# Mutating an antibody Fv against KhpA

The surface this antibody covers combines helices, a short loop and beta strands, with hydrophobic side chains set among acidic and basic ones. It belongs to KhpA, an RNA-binding protein from unclassified Candidatus Dependentiae, and the sequence may represent just one domain.

Target: MIKDLVEYTIKKIVEEPEKVSVIETQEGKRIVLEVRVASVDVGKVIGKEGRTIKALRNMVSALSEKDSEFLLDVVEAK

Starting Fv: VH: EVHLLESGGNLVQPGGSLRLSCAASGFTFSSYGMSWVRQAPGKGLEWVSGVTSSGAYTDYADAVKGRFTITRDNSKNTLYLQMNSLRAEDTAIYYCAKSSLYTPIAGFDSWGQGTLVTVSS VL: DIQMTQSPSSLSASVGDRVTITCQASQDINKELAWYQQKPGKAPELRIYDATRLQTGVPSRFSGSGSGTDFTFTISSLQPEDIATYYCQQNDLLPFTFGPGTKVDIK

In silico complex, binder last:
């Protein structure tokens, strides 16, 4: 659910939406959302001063269950 | 065990250039963001620059923009800082710092011992 | 830029004392705050991340609390090896910024 919303949102702001994927993994108590994008799009996901990625992290936090811990980060797709 | 070793610090005149290196081992270097953080003698810590795990995104503190360039070579497990147009206020110990995440927008969970850059006027 | 302040600038305490250091951000940074310990002549070491989470291998006498703009770092029972300067650091927005540090001494 949250993973799918993040993926949808990222595809709307990048230049190469076909290279977008979001991988969800469990690391201890936290769920890691790894946002994979094309090289050219990493900066768009981060945004000026990191504002875009922080907005995404805030959206995930607002949608998550109270006891859930989500971590969101961006990486270049291989 | 994570290990970061900086080198290339030296005494240089104002306007000069230096290239710092940071050799990394004990972790998958290409999976983590990296930063340079400096500390002037007797002063606190100042973030200088950061780079994402692949090198696709870089950013800099205002004080060094246009003069410093961060790069990384993931095939050599090495982080670099090219410093041009050096000024007296650039005098500091320069630390290599490993992010806990793919981007440098995170805490720094491992640090090198630092390399001293002295810019004498 | 987000400005960080710390209080006090220095303190002295006895072994076994509870030590409290505060950090304030110039704007809401949620929980995007880390605490570092720097022993004399050494590189900084991460002690607390995400305002409250203890880094692996860090003794349980260290703790962090707070969110928003006001944060606290606590050593529940000061030990001789805790002599260091402690820095808070926001990692909410670039450029990342550190507090000016709090020097902790014994006695």
């Amino acid at each position: 659910m949250i993973k799918d919303l993040v993926e949808y949102t990222i595809k709307k702001i990048v230049e190469e939406p076909e290279k977008v994927s979001v991988i969800e993994t469990q690391e201890g108590k936290r769920i890691v959302l790894e946002v994979r994008v094309a090289s050219v799009d990493v900066g768009k996901v981060i945004g000026k001063e990191g504002r875009t990625i922080k907005a995404l992290r805030n959206m995930v936090s607002a949608l998550s269950e109270k006891d859930s811990e989500f971590l969101l980060d961006v990486v270049e797709a291989k | 065990e994570v290990h970061l070793l900086e080198s290339g610090g030296n005494l240089v005149q104002p306007g000069g250039s230096l290239r710092l290196s940071c050799a990394a081992s004990g972790f998958t270097f290409s999976s983590y963001g990296m930063s340079w953080v400096r500390q002037a003698p007797g002063k606190g810590l100042e973030w200088v620059s950061g780079v994402t795990s692949s090198g696709a995104y870089t950013d800099y503190a205002d004080a060094v923009k246009g003069r410093f360039t961060i790069t990384r070579d993931n095939s050599k497990n090495t982080l670099y800082l090219q410093m041009n147009s050096l000024r007296a206020e650039d005098t500091a110990i320069y630390y290599c710092a490993k992010s806990s995440l793919y981007t440098p927008i995170a805490g720094f969970d491992s640090w090198g011992q630092g390399t001293l850059v002295t810019v004498s006027s | 830029d987000i400005q960080m302040t710390q209080s006090p600038s220095s303190l002295s305490a006895s072994v076994g004392d509870r030590v409290t250091i505060t950090c304030q951000a110039s704007q809401d940074i949620n929980k995007e705050l880390a605490w570092y310990q720097q022993k004399p002549g050494k590189a900084p070491e991460l002690r607390i991340y995400d305002a409250t989470r203890l880094q692996t291998g860090v003794p349980s006498r260290f703790s962090g609390s707070g969110s928003g703009t006001d944060f606290t770092f606590t050593i529940s029972s000061l030990q001789p090896e805790d002599i260091a300067t402690y820095y808070c650091q926001q990692n909410d927005l670039l450029p990342f910024t550190f507090g000016p540090g709090t020097k902790v001494d014994i006695k």

All structures and outcomes here are computed predictions, with no lab measurement behind them. Numbering runs sequentially along each chain, without an antibody numbering scheme. Antibody residues are marked heavy or light, and each round is compared with the working design, the best one so far.

## Round 1: heavy A56W

Heavy A56, in CDR-H2, rests against target V42. Tryptophan here is predicted to impair binding, and alanine stays. The model cannot place the mutant complex with confidence, so there are no new contacts to read. The indole may simply be too large for a spot so close to the helix.

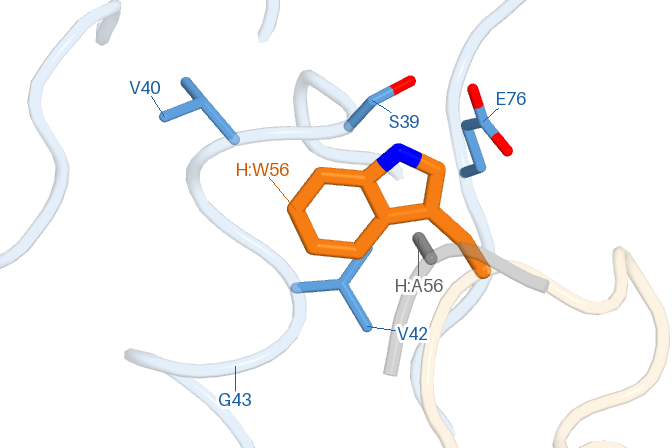
Heavy A56W near target S39, V42, G43 and E76, with the old side chain gray, the new one orange and target residues blue. Dashes in these pictures mark polar contacts in a single prediction; the text follows the consensus of the predictions, so the two can differ.

## Round 2: heavy T52H

Heavy T52, also in CDR-H2, only grazes target V42 and I46. The histidine variant is expected to be a much stronger binder and becomes the working design.

Heavy H52 packs against target V42 and hydrogen bonds to the backbone of target V74. The imidazole probably suits this junction of helix and strand by offering both a flat packing face and a polar nitrogen. The gain comes despite heavy S54 losing its hydrogen bond to target E76 and heavy T103 its packing on target D73.

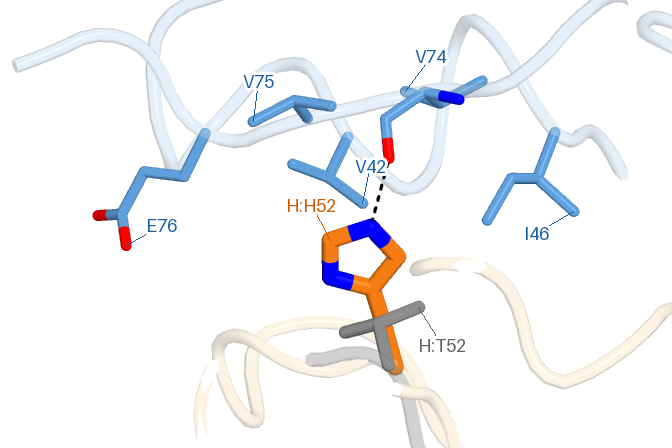
Heavy T52H among target V42, I46, V74 and V75.

## Round 3: light L93R

Light L93, in CDR-L3, lies against target R51 and K54. Swapping it for arginine is predicted to destabilize the complex severely, so leucine remains. The arginine loses that packing and merely brushes target E49. Leucine likely uses the hydrocarbon stems of the basic side chains, whereas arginine brings a positive charge they repel.

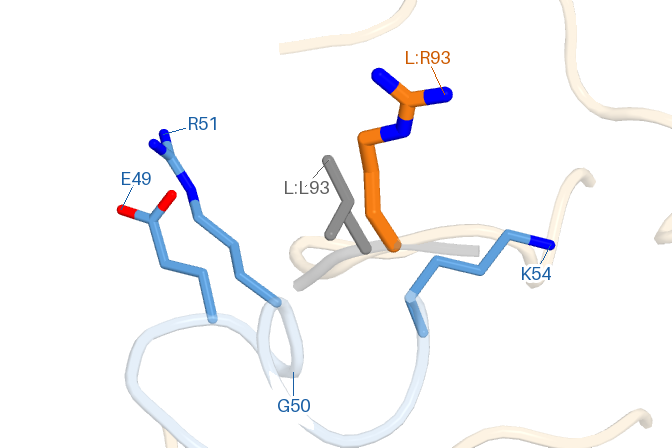
Light L93R beside target E49, R51 and K54.

## Round 4: heavy L101R and light E32Q

Heavy L101, in CDR-H3, packs against target L71 and D73, while light E32, in CDR-L1, has only slight contact with target R57. Together the mutations are expected to help, and both carry forward.

Heavy R101 keeps the packing and adds a salt bridge to target E27, although it also approaches the like charge of target R30. Light Q32 settles against target R57, which gains a salt bridge from light D92. The new charge pairs may explain the improvement, but neither mutation can be credited separately.

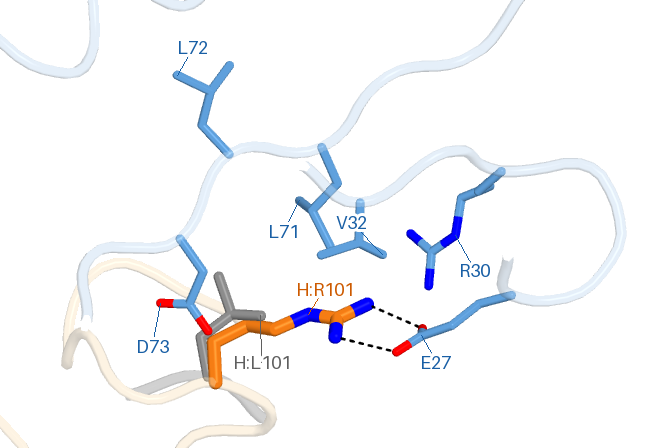
Heavy L101R with target E27, R30, L71 and D73.

## Round 5: heavy H52I and light L94Y

Heavy H52 contacts target V42 and the V74 backbone. Light L94, in CDR-L3, packs against target E49 and shares a backbone-to-backbone hydrogen bond with it. This pair is predicted to impair binding and is dropped.

Heavy I52 packs on target I46 instead and cannot make the histidine's hydrogen bond. Light Y94 keeps the leucine's contacts and adds target G50. The missing bond is a plausible cost, though either mutation could be responsible.

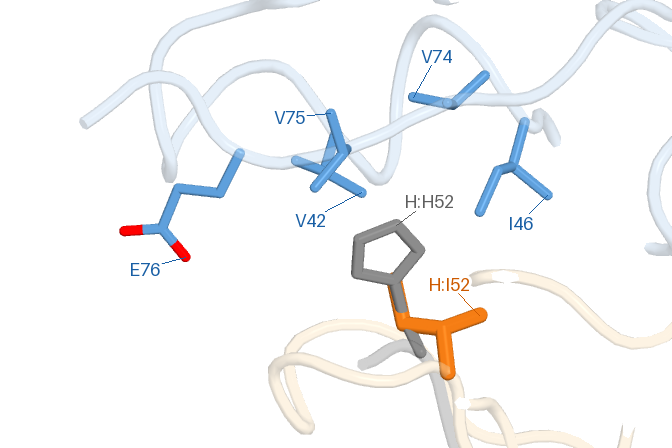
Heavy H52I among target V42, I46 and V74.

## Round 6: heavy P104I

Heavy P104, in CDR-H3, makes no consistent contact with the target. Replacing it is expected to hurt, so proline stays. Isoleucine makes no consistent contact either, and heavy Y57 even gains packing on target G43. The contacts do not explain the result; perhaps proline's ring helps hold the loop in shape.

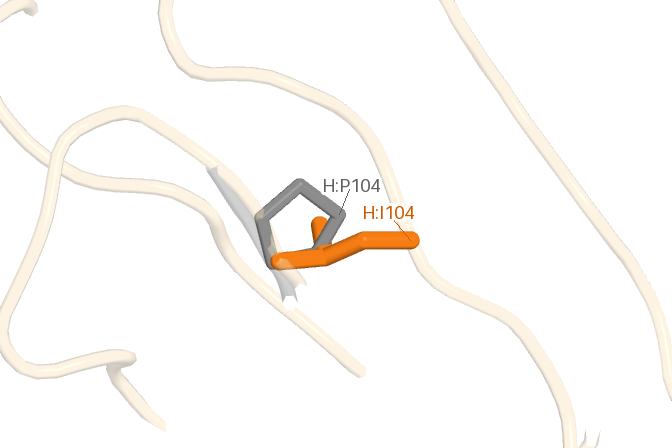
Heavy P104I, with no target residue near enough to draw.

## Round 7: light N30D and light D92P

Light N30, in CDR-L1, skims target N58. Light D92, in CDR-L3, packs against target K54 and forms salt bridges with both K54 and R57. A much weaker binder is expected from this combination, and neither mutation is kept.

Light P92 retains the packing but has no charge for the salt bridges, and light D30 only grazes target S61. Losing the acidic partner of this basic helix is the likeliest cause, although proline could also distort the loop and light D30 may contribute.

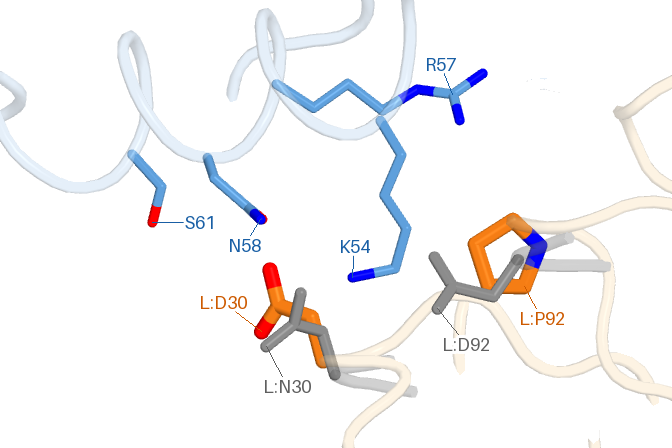
Light D92P and light N30D along target K54, R57, N58 and S61.

## Round 8: heavy R101K and light F96L

Heavy R101 packs against target L71 and D73, pairs with target E27 and sits near target R30. Light F96, in CDR-L3, has no lasting target contact. The mutations are predicted to stabilize the complex, and both join the working design.

Heavy K101 preserves the packing while shedding both the salt bridge and the close approach to target R30. Light L96 also stays off the target. Elsewhere, heavy H52 gains packing on target V75, heavy Y57 on target G43 and heavy T103 on target I46. Less repulsion or a subtle reseating of the loops could account for the gain, and the salt bridge to target E27 appears dispensable.

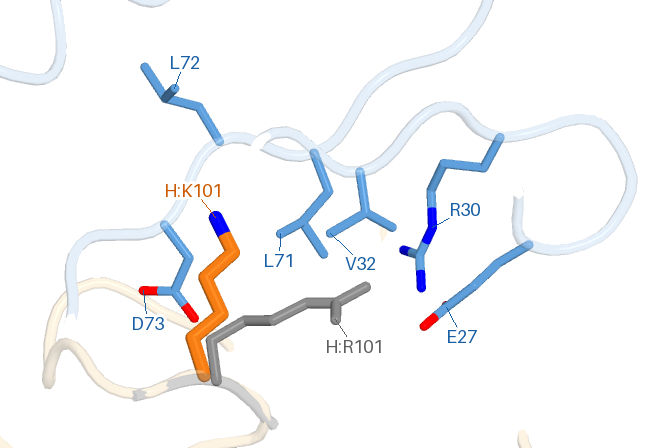
Heavy R101K with target E27, R30, L71 and D73.

## Round 9: heavy I105L

Heavy I105, in CDR-H3, lightly touches target I46, G50 and I53. Leucine is predicted to leave binding essentially unchanged, and the working design keeps isoleucine. The same faint contacts persist, suggesting that the branching of this side chain matters little.

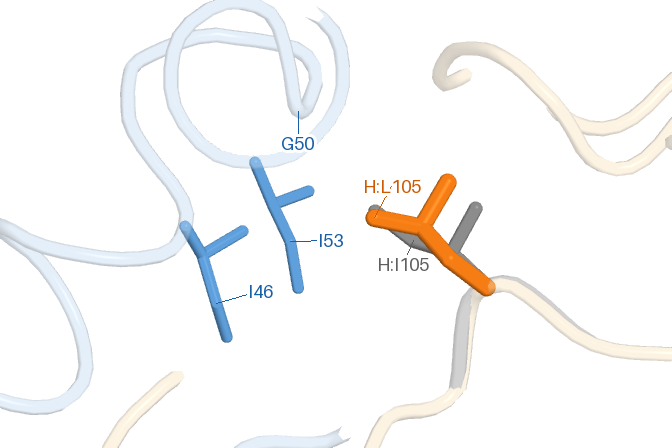
Heavy I105L facing target I46, G50 and I53.

## Round 10: heavy Y102W and light L93V

Heavy Y102, in CDR-H3, packs against target D73 and V75 and hydrogen bonds to D73 through its backbone. Light L93 lies on target R51 and K54. These mutations are expected to hurt badly and are discarded.

Heavy W102 keeps the tyrosine's contacts and adds target E34 and V74, while the shorter light V93 loses target R51. As in round 3, a large predicted loss accompanies reduced packing at light 93, but a poorly fitting tryptophan could also be to blame.

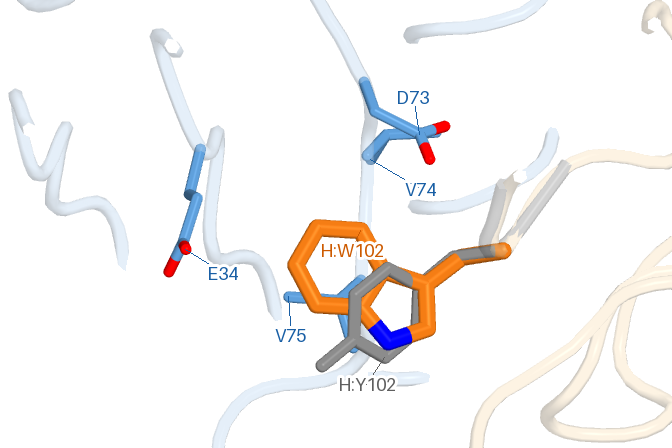
Heavy Y102W over target E34, D73, V74 and V75.

## Round 11: heavy H52I and heavy I105F

Heavy H52 now packs against target V42, V74 and V75 and bonds to the V74 backbone, while heavy I105 skims target I46, G50 and I53. The prediction is that this pair greatly destabilizes the complex, so the working design stands.

Heavy F105 packs more fully against those same residues. Heavy I52, however, only grazes target V42 and I46, and heavy A56 loses target V42. CDR-H2 seems to lose its seat without histidine, though crowding by the phenylalanine cannot be excluded.

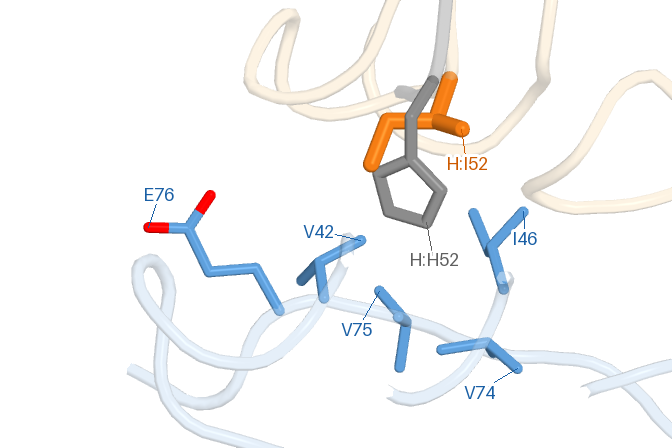
Heavy H52I beside target V42, I46, V74 and V75.

## Round 12: heavy H52M and light D50Q

Heavy H52 spans target V42, V74 and V75, and light D50, in CDR-L2, forms a salt bridge with target R30. Changing both is predicted to impair binding sharply, and neither change survives.

Heavy M52 packs against target V42 and V75 but lacks the hydrogen bond to V74. Light Q50 loses the salt bridge and just brushes target E69 and F70. Each mutation removes a polar anchor, and either loss could drive the result.

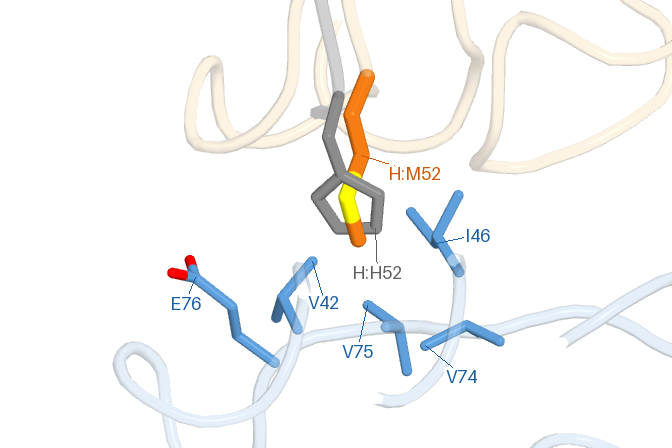
Heavy H52M among target V42, V74 and V75.

## Round 13: heavy K101Q and heavy T103R

Heavy K101 rests on target L71 and D73. Heavy T103, also in CDR-H3, packs against target I46 and hydrogen bonds to target D73 through its backbone. The double mutant is expected to be a far weaker binder and is set aside.

No reliable binding arrangement emerges. Arginine might be too bulky for the threonine's place, or the lysine's charge might be missed near target D73, but both ideas are speculative.

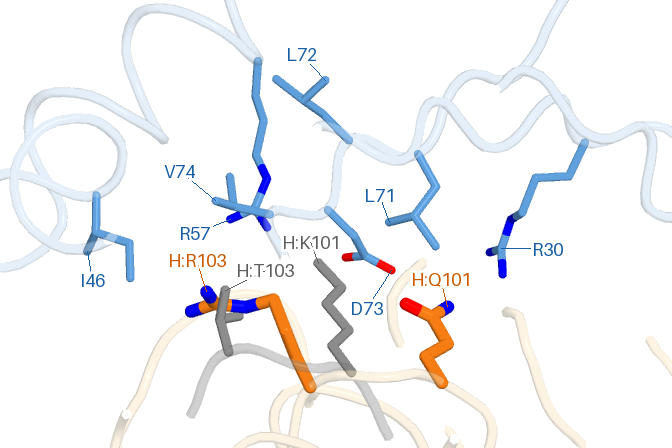
Heavy T103R and heavy K101Q near target I46, R57, L71 and D73.

## Round 14: heavy S54N and light L94H

Heavy S54, in CDR-H2, sits against target E76, and light L94 holds target E49 through packing and a backbone hydrogen bond. This combination is expected to hurt, so both original residues remain.

Heavy N54 hydrogen bonds to target E76, and light H94 preserves the leucine's contacts. Meanwhile heavy H52 loses target V75, and heavy Y57 loses both target G43 and its hydrogen bond to the target G47 backbone. That loosening may outweigh the new bonds formed here and in CDR-H3.

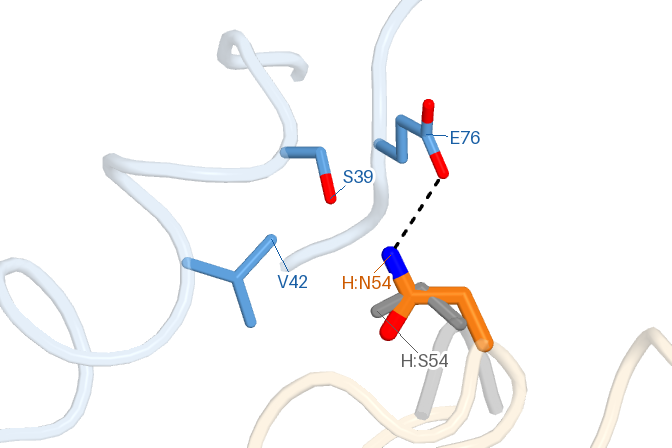
Heavy S54N near target S39, V42 and E76.

## Round 15: heavy A56S

Heavy A56 still packs against target V42. With serine, predicted binding is about the same, and alanine is retained. Heavy S56 touches target S39 and V42 only lightly. Alongside round 1, this suggests that small size matters more here than hydrophobicity.

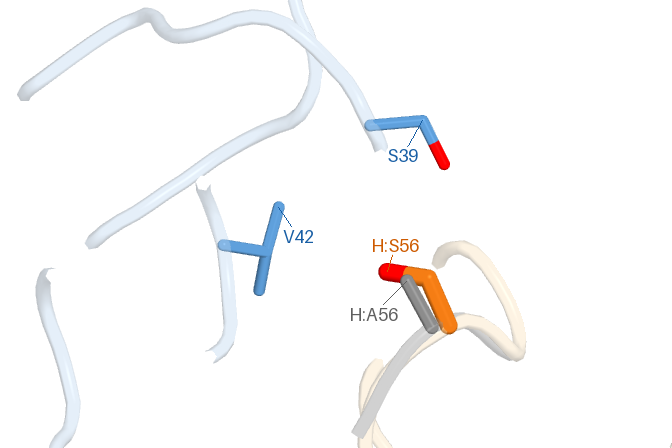
Heavy A56S next to target S39 and V42.

## Round 16: heavy Y57F and light L94Y

Heavy Y57, in CDR-H2, packs against target G43 and I46 and hydrogen bonds to the G47 backbone. Light L94 contacts target E49. The resulting Fv is expected to be a weaker binder and is not adopted.

Heavy F57 keeps the packing but, lacking the hydroxyl, loses the bond. Light Y94 maintains the contacts with target E49. The hydroxyl may matter, yet round 5 also includes light L94Y and also falls short, so the cause remains open.

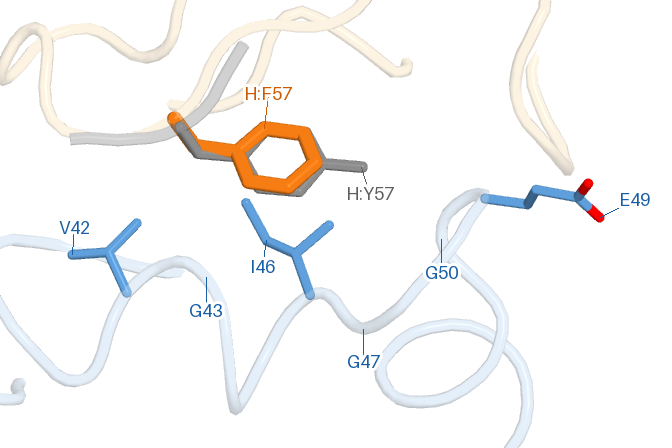
Heavy Y57F against target G43, I46 and G47.

## The final design and what KhpA wants

The best design is the one from round 8, carrying heavy T52H, heavy L101K, light E32Q and light F96L relative to the start. It is expected to be a much stronger binder than the starting Fv, and its interface is modelled with confidence.

Final Fv: VH: EVHLLESGGNLVQPGGSLRLSCAASGFTFSSYGMSWVRQAPGKGLEWVSGVHSSGAYTDYADAVKGRFTITRDNSKNTLYLQMNSLRAEDTAIYYCAKSSKYTPIAGFDSWGQGTLVTVSS VL: DIQMTQSPSSLSASVGDRVTITCQASQDINKQLAWYQQKPGKAPELRIYDATRLQTGVPSRFSGSGSGTDFTFTISSLQPEDIATYYCQQNDLLPLTFGPGTKVDIK

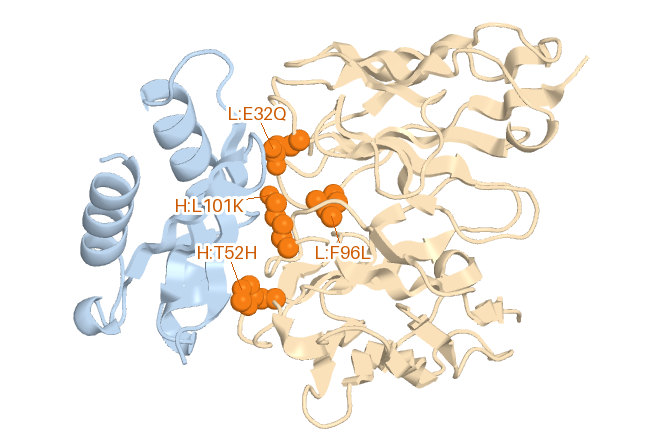
The whole final complex, with the target pale blue, the binder pale orange and side chains that differ from the start as orange spheres.

On the heavy chain, the predictions most clearly favor histidine at 52, packing between target V42 and V75 while bonding to the V74 backbone. They favor a small residue at heavy 56 and, less certainly, tyrosine at heavy 57. In CDR-H3, the preferred arrangement has heavy K101 on target L71 and D73, heavy Y102 and T103 bonding to D73 through their backbones, and proline at heavy 104. Heavy 105 accepts isoleucine or leucine.

On the light chain, the predictions favor acids facing the target's basic residues: light D92 for target K54 and R57, and light D50 for target R30. Both are altered only in paired mutations, so their individual importance is inferred. Leucine suits light 93, against target R51 and K54, and light 94, beside target E49, while light R53 pairs with target E69.

The predictions argue against bulk at heavy 56, positive charge at light 93, and trading polar anchors for hydrophobic packing alone. Extra contacts are no guarantee, since several variants that gain them are still expected to bind more weakly.